The starting design is an antibody Fv that sits against the helices and C-terminal tail of a DUF4351 domain-containing protein from Lysinibacillus sp. FSL H8-0500. All structures and outcomes here are model predictions, and experiments might find different effects on binding.

Target sequence: MTLAEILRNEGREEGRQEGRQEGEMQALSRMTIIQLTQKFGELPEKLKHRISQANIEALNQIVSNIFTFSDLDEVKGYLFQ

Starting design: VH: EVQLQESGPSLVKPSQTLSLTCSVTGDSITSNYWSWIRKFPGNKLEYMGYINYRGSTYYHPSLKSRISITRDTSKNQYYLQLNSVTTEDTATYYCARNQGDYWGQGTSVTVSS VL: DIVLTQSPATLSVTPGDSVSLSCRASQSVYKNLHWYQQKSHESPRLLIKYATQLESGIPSRFSGSGSGTDFTLSINSVETEDFGMYFCQQQYEQPPTFGGGTKLEIK

Computed backbone of the complex, before any changes:
Amino acid sequence: MTLAEILRNEGREEGRQEGRQEGEMQALSRMTIIQLTQKFGELPEKLKHRISQANIEALNQIVSNIFTFSDLDEVKGYLFQ
Amino acid sequence: EVQLQESGPSLVKPSQTLSLTCSVTGDSITSNYWSWIRKFPGNKLEYMGYINYRGSTYYHPSLKSRISITRDTSKNQYYLQLNSVTTEDTATYYCARNQGDYWGQGTSVTVSS
Amino acid sequence: DIVLTQSPATLSVTPGDSVSLSCRASQSVYKNLHWYQQKSHESPRLLIKYATQLESGIPSRFSGSGSGTDFTLSINSVETEDFGMYFCQQQYEQPPTFGGGTKLEIK
Repeated sequence: MTLAEILRNEGREEGRQEGRQEGEMQALSRMTIIQLTQKFGELPEKLKHRISQANIEALNQIVSNIFTFSDLDEVKGYLFQ
Repeated sequence: EVQLQESGPSLVKPSQTLSLTCSVTGDSITSNYWSWIRKFPGNKLEYMGYINYRGSTYYHPSLKSRISITRDTSKNQYYLQLNSVTTEDTATYYCARNQGDYWGQGTSVTVSS
Repeated sequence: DIVLTQSPATLSVTPGDSVSLSCRASQSVYKNLHWYQQKSHESPRLLIKYATQLESGIPSRFSGSGSGTDFTLSINSVETEDFGMYFCQQQYEQPPTFGGGTKLEIK
């Protein structure tokens, strides 16, 4: 294995790990939208966008409290801008 | 453990561009939100903006025309650029994760001729 | 912008006292209200997130309460290391905003 091949392999692995982390966040936000849709029905597009931008802490807060929410305004209270 | 460290000049002349770097260890900037916050003399805190894991940015409306937040995922760093500074931009600048569960040490920036 | 009004501006106490710090929002922020401590020459430190949740590593003498517009940070039996500035922050509506702070000082 040449030095050039080693450097290309390291670059490929780094790119794959970054893509996987971004994909995991996308999957978590999608699953959160699915759960909220099951409870509240179709969500406003603006709310779906905010959820798609949410970090893992906000998504965890929403999932942890989903059974206690009475409306979607409570969900917004856990979203990071 | 997550650590953030600001770096950049401590003195900038009026009308110039302030450029700061936040170096992050212990977490990837391709997860979470990465913010710039400043504290003015007199203990007033202002949220300047963020860049999130998708590369999307938000800027405080009062800064929108002259602020830019960017990142380099290969270096695990994100950056603040504030154009056309005045003495009113004199502050301690912090980088922070999310709602502020981790903060850098802060870097004091003075804008003066 | 959502204005957060903290009161009192200064609170002078003796170690061992229990205190409450107020943060009032100009409109509902639901639970999206966070509390920070900043000691002299230090960076802010997150104490309470989402109004009531104690951050990992923060002593249990700190607690938060409230939702909507009225929020309280409580410190049970103040210790000498607790003196400094306390800020509340909301991130419910853009722009995120901070309160003006409460200075907790030794009497």

Binder residues are marked HC (heavy chain) or LC (light chain) and numbered sequentially along each chain; unmarked residues belong to the target.

HC Tyr33 lies against Gln53, Ala54 and Asn55, with HC Asn98 hydrogen-bonding to Asn55 and HC Tyr53 resting on Met25. LC Tyr30 covers Asp73 and Gly77, LC Tyr50 meets Glu57, Gln61 and Tyr78, and LC Lys49 forms a salt bridge with Glu57. Both chains gather around the terminal Phe80 and Gln81. This is the initial working design, the one to be mutated and used for comparison until another outranks it.

The first design combines HC Y33R and HC N98H. The tyrosine contacts Phe80 and the stretch from Gln53 to Asn55, where the asparagine also makes its hydrogen bond. The pair is predicted to bind far worse, and no reliable pose emerges. A flexible cation may be a poor substitute for a flat ring here, but the histidine could also be responsible.

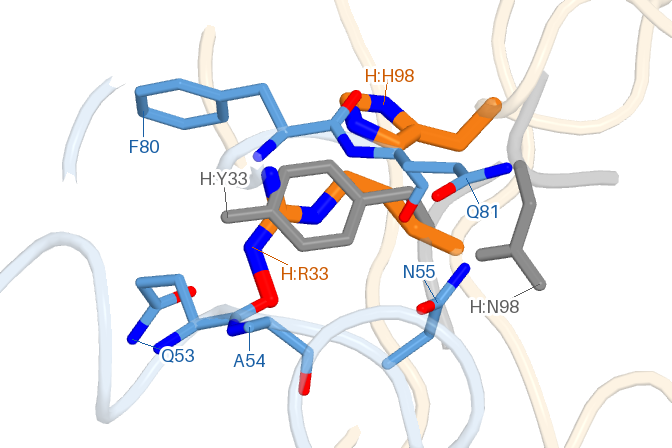
HC Y33R and HC N98H near Gln53, Ala54, Asn55 and Phe80, with old side chains in gray, new ones in orange and target residues in blue. Only one of the repeated predictions is pictured each time, with dashes for its possible hydrogen bonds; only those that persist from model to model count as bonds in the text.

LC Q94S shortens a CDR-L3 side chain that rests on Gln81. The modelled interface improves. Serine lies against Phe80 instead, HC Tyr58 joins it there as HC Tyr33 lets go, and HC Ser56 gains a hydrogen bond to Gln53. The smaller residue probably gives the target's tail room to settle between the chains. This becomes the working design.

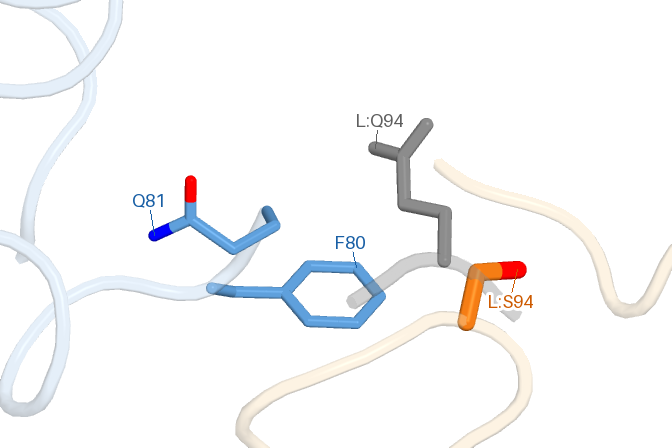
LC Q94S beside Phe80 and Gln81.

LC Y92L replaces a ring that touches Gly77 and Gln81, at a position whose backbone hydrogen-bonds to that of Gln81. The design ranks worse. Leucine keeps all these contacts, so they do not explain the loss; a branched side chain may cover the exposed surface at glycine less well than a flat ring.

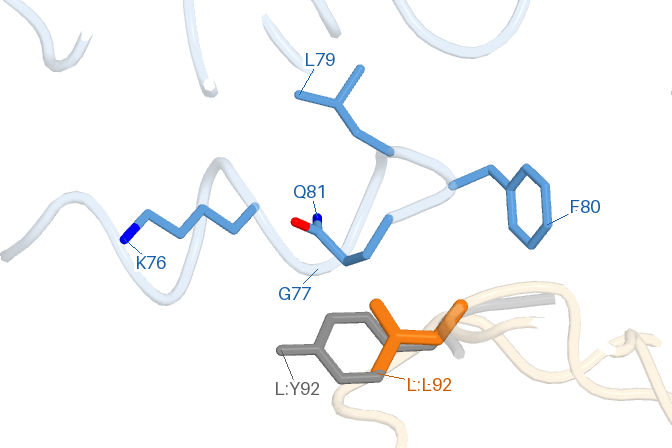
LC Y92L with Lys76, Gly77, Phe80 and Gln81.

In CDR-H1, HC S28L enlarges a residue that only grazes Gln21. Predicted binding is essentially unchanged. Leucine reaches Gln17, Glu18 and Gln21, but these polar side chains probably offer little reward for hydrophobic contact. The working design keeps its serine.

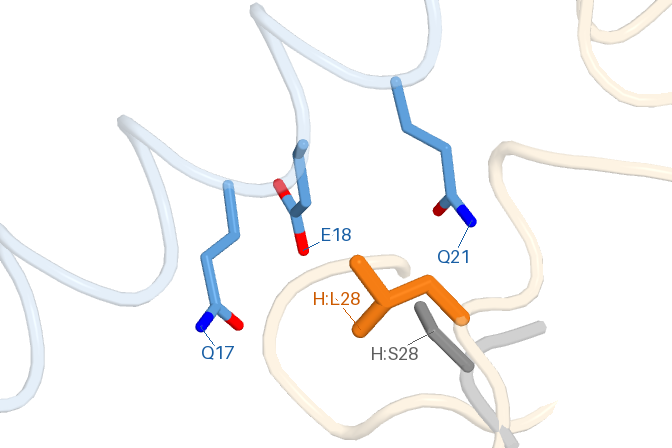
HC S28L alongside Gln17, Glu18 and Gln21.

LC E93D trims an acidic side chain that has only a glancing contact with Phe80. The design ranks about level and is not kept. Aspartate brushes Phe80 and Gln81, suggesting that the length of the acid matters little where it is so loosely engaged.

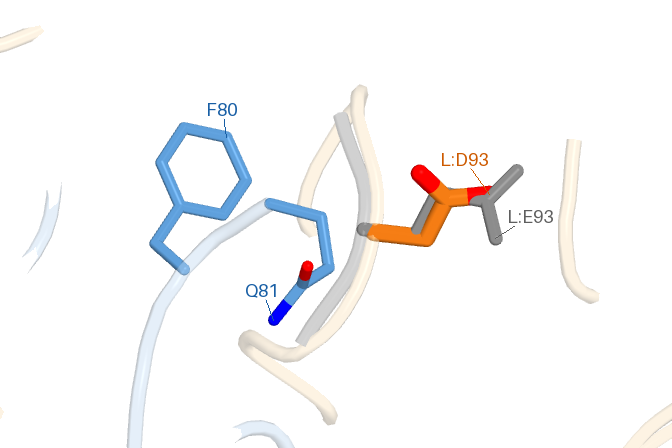
LC E93D near Phe80 and Gln81.

HC Y58T and LC S94K together alter two residues that lie against Phe80. The modelled interface deteriorates. Lysine still touches Phe80, but threonine finds no lasting partner, and the bond from HC Ser56 to Gln53 disappears. Either the loss of an aromatic neighbour or the return of a long side chain at LC 94 could account for the result.

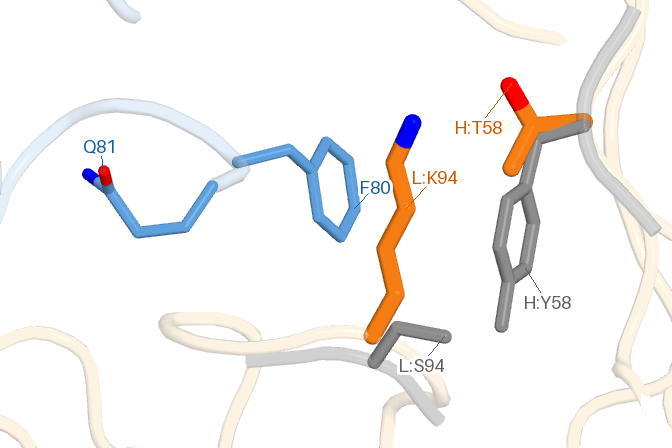
LC S94K and HC Y58T around Phe80 and Gln81.

The next design pairs HC Y53F with HC Y58S. HC Tyr53 rests on Met25 and hydrogen-bonds to the Ser52 backbone, while HC Tyr58 contacts Phe80. It is predicted to bind worse. Phenylalanine touches Met25, Gln53 and Ala54 but cannot make the hydrogen bond, and serine merely skims Gln81. LC Tyr92 also loses its hold on Gln81, hinting at a disturbed tail, though neither mutation can be singled out.

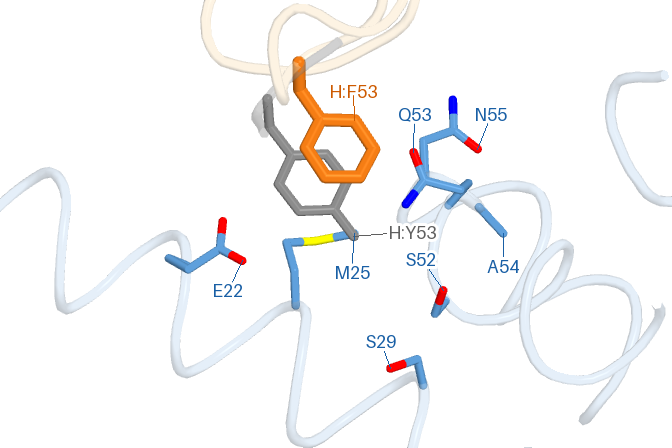
HC Y53F among Met25, Ser52, Gln53 and Ala54.

LC Y92R puts a positive charge in place of the ring that lies on Gly77 and Gln81. The design ranks far worse. Arginine retains the Gly77 contact and the backbone hydrogen bond but no longer packs against Gln81. Nearby Lys76 may repel it, and together with the leucine result this suggests a preference for an uncharged aromatic residue.

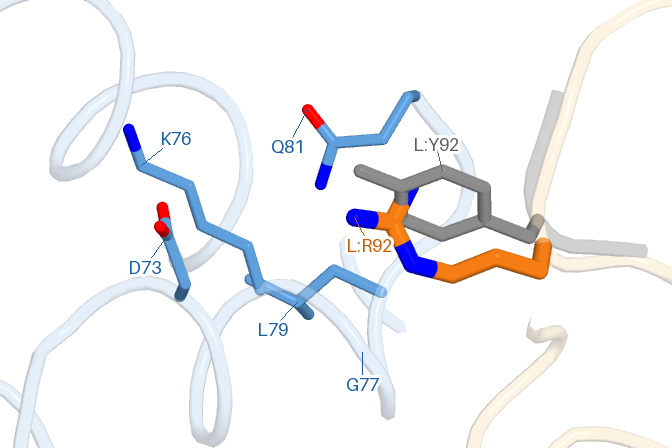
LC Y92R with Asp73, Lys76, Gly77 and Gln81.

HC N32F introduces a ring where asparagine scarcely reaches Ile56. The modelled interface holds steady. Phenylalanine does settle against Ile56, a chemically suitable partner, and the contacts do not reveal why this brings no gain. The mutation is not carried forward.

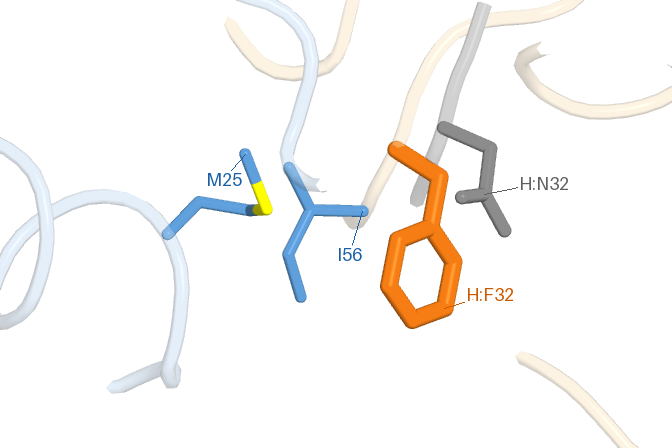
HC N32F near Met25 and Ile56.

HC Y53N is combined with LC E93Y, replacing the tyrosine that engages Met25 and the Ser52 backbone and the glutamate at the edge of Phe80. Predicted binding is worse. Asparagine makes only faint contact with Met25 and Gln53, the new tyrosine hardly reaches Gln81, and LC Ser94 parts from Phe80. Looser packing at either site is a plausible cause.

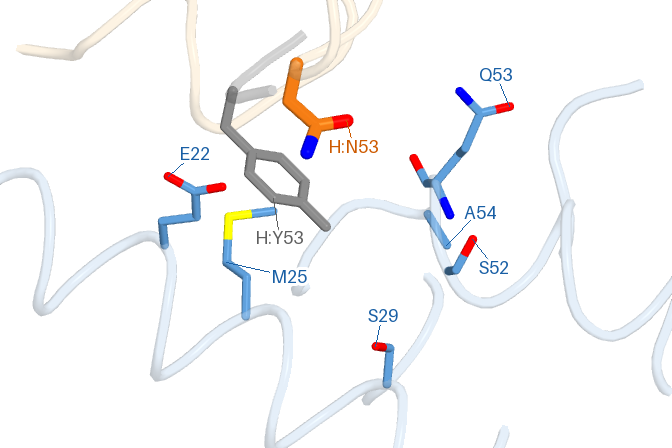
HC Y53N near Met25, Ser52 and Gln53.

HC R54E reverses the charge of a residue that hydrogen-bonds to the Ser52 backbone. The design ranks much as the working design does. Glutamate lies loosely near Glu22, Gln26 and Gln53, and both the Ser52 bond and the one from HC Ser56 to Gln53 are gone. These bonds appear dispensable, perhaps because water can replace them. Arginine stays in the working design.

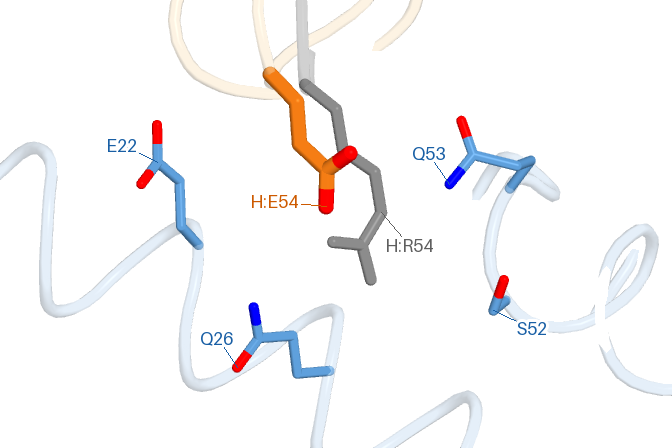
HC R54E with Glu22, Gln26, Ser52 and Gln53.

LC Y30D and LC Y50H change two tyrosines, the first lying over Asp73 and Gly77, the second against Glu57, Gln61 and Tyr78. The design is predicted to bind far worse and has no dependable pose. Aspartate would bring negative charge toward Asp73, and histidine would offer a smaller, more polar ring, but their effects cannot be separated.

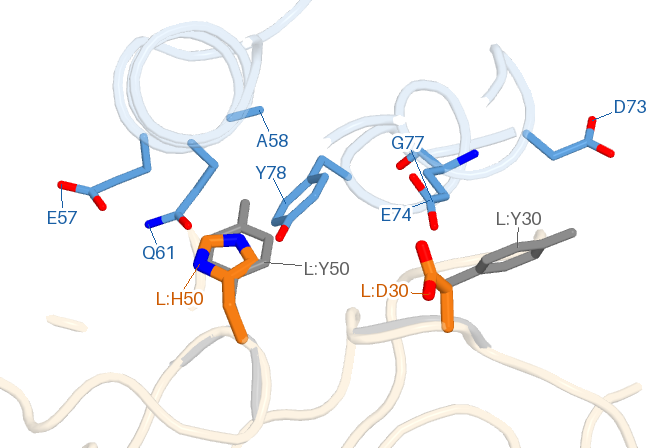
LC Y50H and LC Y30D, laid onto the earlier design's pose, with Glu57, Gln61, Asp73, Gly77 and Tyr78.

In CDR-H2, HC Y50W enlarges a ring that contacts Phe80, while HC Y53V shrinks the residue engaging Met25 and Ser52. The ranking barely moves. The pose shifts, placing tryptophan on Gln81 and valine on Met25 and Gln53. HC Tyr33 and HC Gln99 take up contact with Phe80 as HC Tyr58 leaves it, so gains and losses may cancel. Neither mutation is retained.

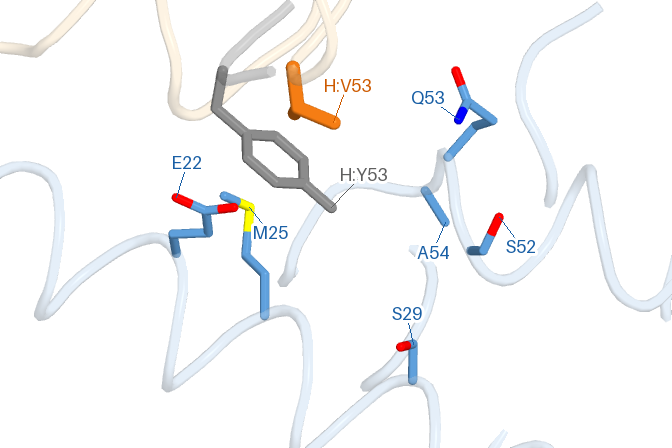
HC Y53V beside Met25, Ser52 and Gln53.

LC K31E reverses a charge in CDR-L1, where lysine makes only slight contact with Tyr78. The modelled interface deteriorates sharply. Glutamate actually packs more closely on Tyr78, and neighbouring LC Asn32 gains contacts, so packing does not explain the decline. Electrostatics may: this face of the target carries Glu57, Asp73 and Glu74, which would favor lysine even at a distance.

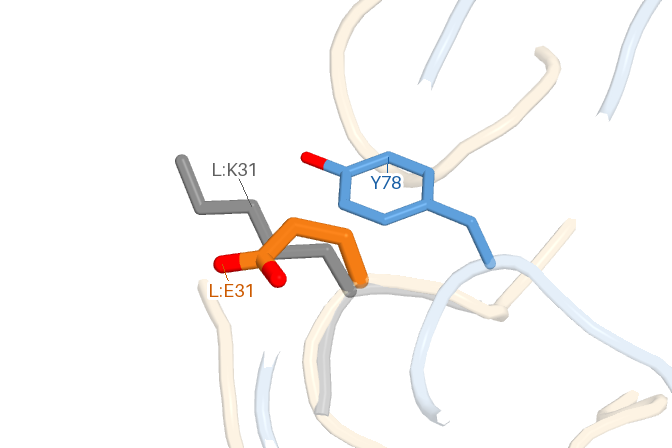
LC K31E next to Tyr78.

LC Y50H now appears with LC E93V, replacing the tyrosine on Glu57, Gln61 and Tyr78 and the glutamate that brushes Phe80. The design ranks far worse, and its pose cannot be placed with confidence. Two designs with this histidine have now lost their pose, which suggests that LC Tyr50 is an anchor, although it has not been mutated alone.

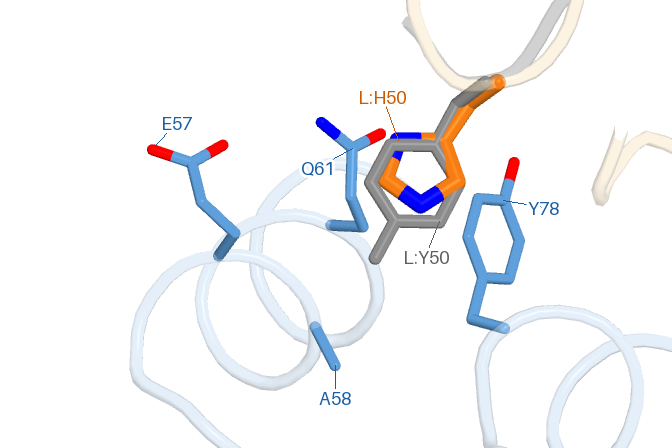
LC Y50H, laid onto the earlier design's pose, with Glu57, Ala58, Gln61 and Tyr78.

HC Y33F and HC N98Q remove a hydroxyl from the ring that now rests on Asn55 and lengthen the amide that hydrogen-bonds to it. The design is predicted to bind better. Phenylalanine spreads across Gln53, Ala54 and Asn55, and glutamine preserves the hydrogen bond. CDR-H2 loses bonds to Ser52 and Gln53, while HC Thr73 gains one to Glu18. Unlike arginine and histidine, this pair keeps a ring and an amide, and probably refines their fit. The credit cannot be divided, and both mutations enter the working design.

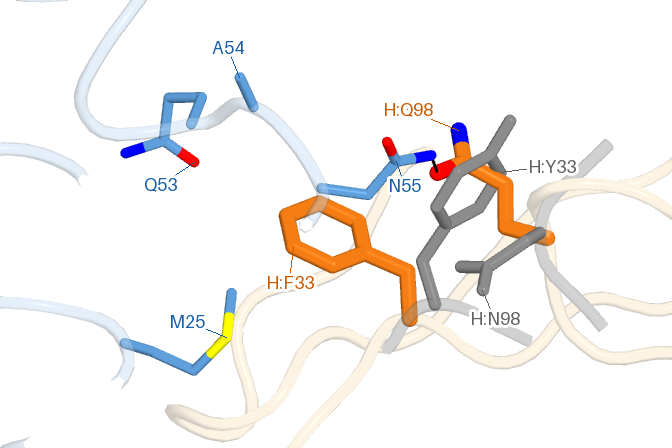
HC Y33F and HC N98Q with Met25, Gln53, Ala54 and Asn55.

HC Y53D replaces a tyrosine that, in the updated working design, lies against Glu22 and Met25 without its former hydrogen bond. The modelled interface improves. Aspartate keeps the Met25 contact, while HC Ser28 and HC Thr30 lose their bonds to Gln21. The contacts offer no clear explanation, especially for an acid near Glu22. Since the similarly sized asparagine fared worse in an earlier pair, the benefit may depend on charge or on the accompanying mutations. Aspartate is carried forward.

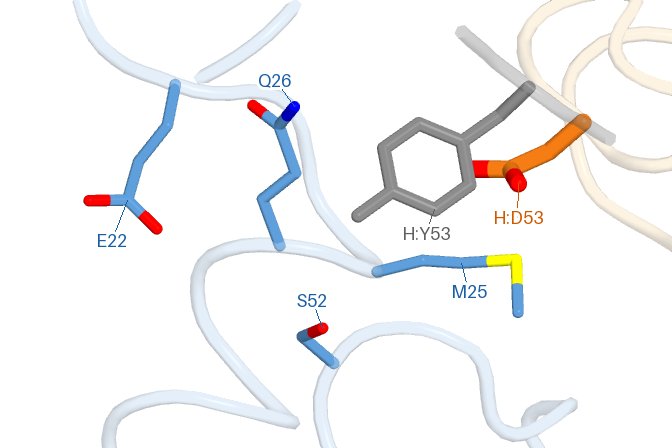
HC Y53D with Glu22, Met25, Gln26 and Ser52.

LC Y30R exchanges the ring over Asp73 and Gly77 for a long, basic side chain. The design is predicted to bind far worse. Arginine forms a salt bridge with Asp73 and still touches Gly77, but HC Asp53 loses contact with Met25, HC Tyr58 with Phe80, and LC Lys49 packs less on Glu57. The ring may help seat the whole Fv in a way that an exposed ion pair cannot.

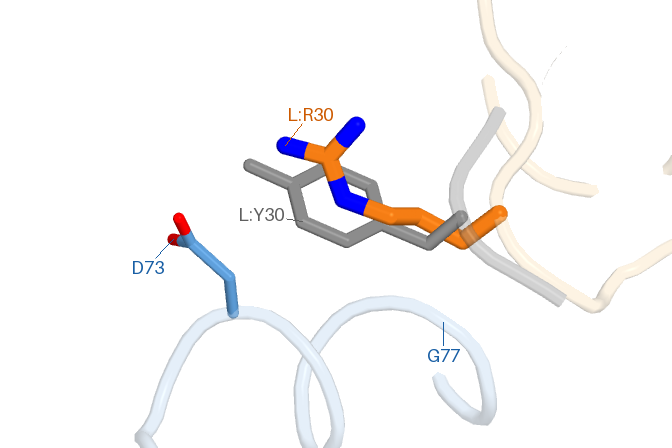
LC Y30R facing Asp73 and Gly77.

The best design overall carries LC Q94S, HC Y33F, HC N98Q and HC Y53D. It ranks far better than the starting design, and its interface is predicted with confidence.

Final design: VH: EVQLQESGPSLVKPSQTLSLTCSVTGDSITSNFWSWIRKFPGNKLEYMGYINDRGSTYYHPSLKSRISITRDTSKNQYYLQLNSVTTEDTATYYCARQQGDYWGQGTSVTVSS VL: DIVLTQSPATLSVTPGDSVSLSCRASQSVYKNLHWYQQKSHESPRLLIKYATQLESGIPSRFSGSGSGTDFTLSINSVETEDFGMYFCQQQYESPPTFGGGTKLEIK

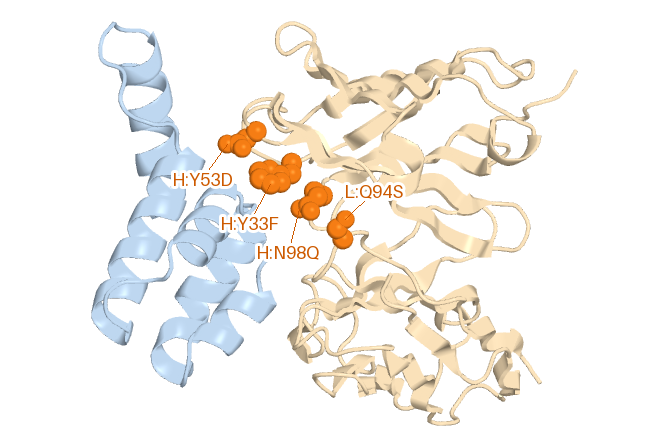
The whole final complex, with the target in pale blue, the binder in pale orange and side chains that differ from the start as orange spheres.

For this target, the predictions favor aromatic cover of the C-terminal region: LC Tyr30 over Asp73 and Gly77, LC Tyr92 on Gly77 and Gln81, and probably LC Tyr50 against Gln61 and Tyr78. Phe80 is best served by a small residue, serine, at LC 94, with HC Tyr50, HC Tyr58 and LC Pro96 around it. At Ala54 and Asn55, the favored combination is phenylalanine at HC 33 with a hydrogen-bonding glutamine at HC 98. In that setting, aspartate suits HC 53 beside Met25. Lysine is preferred to glutamate at LC 31, and the untested LC Lys49 and LC Gln53 keep their polar links to Glu57 and Gln61.

The predictions argue against trading the light-chain tyrosines for charged or smaller residues, even when a salt bridge results, and against an acid at LC 31. Shrinking HC Tyr58 also looks unfavorable, though the evidence comes only from paired mutations. Extra hydrophobic contact at HC 28 or HC 32 brings no computed gain, so added contacts alone are a poor guide to a better design.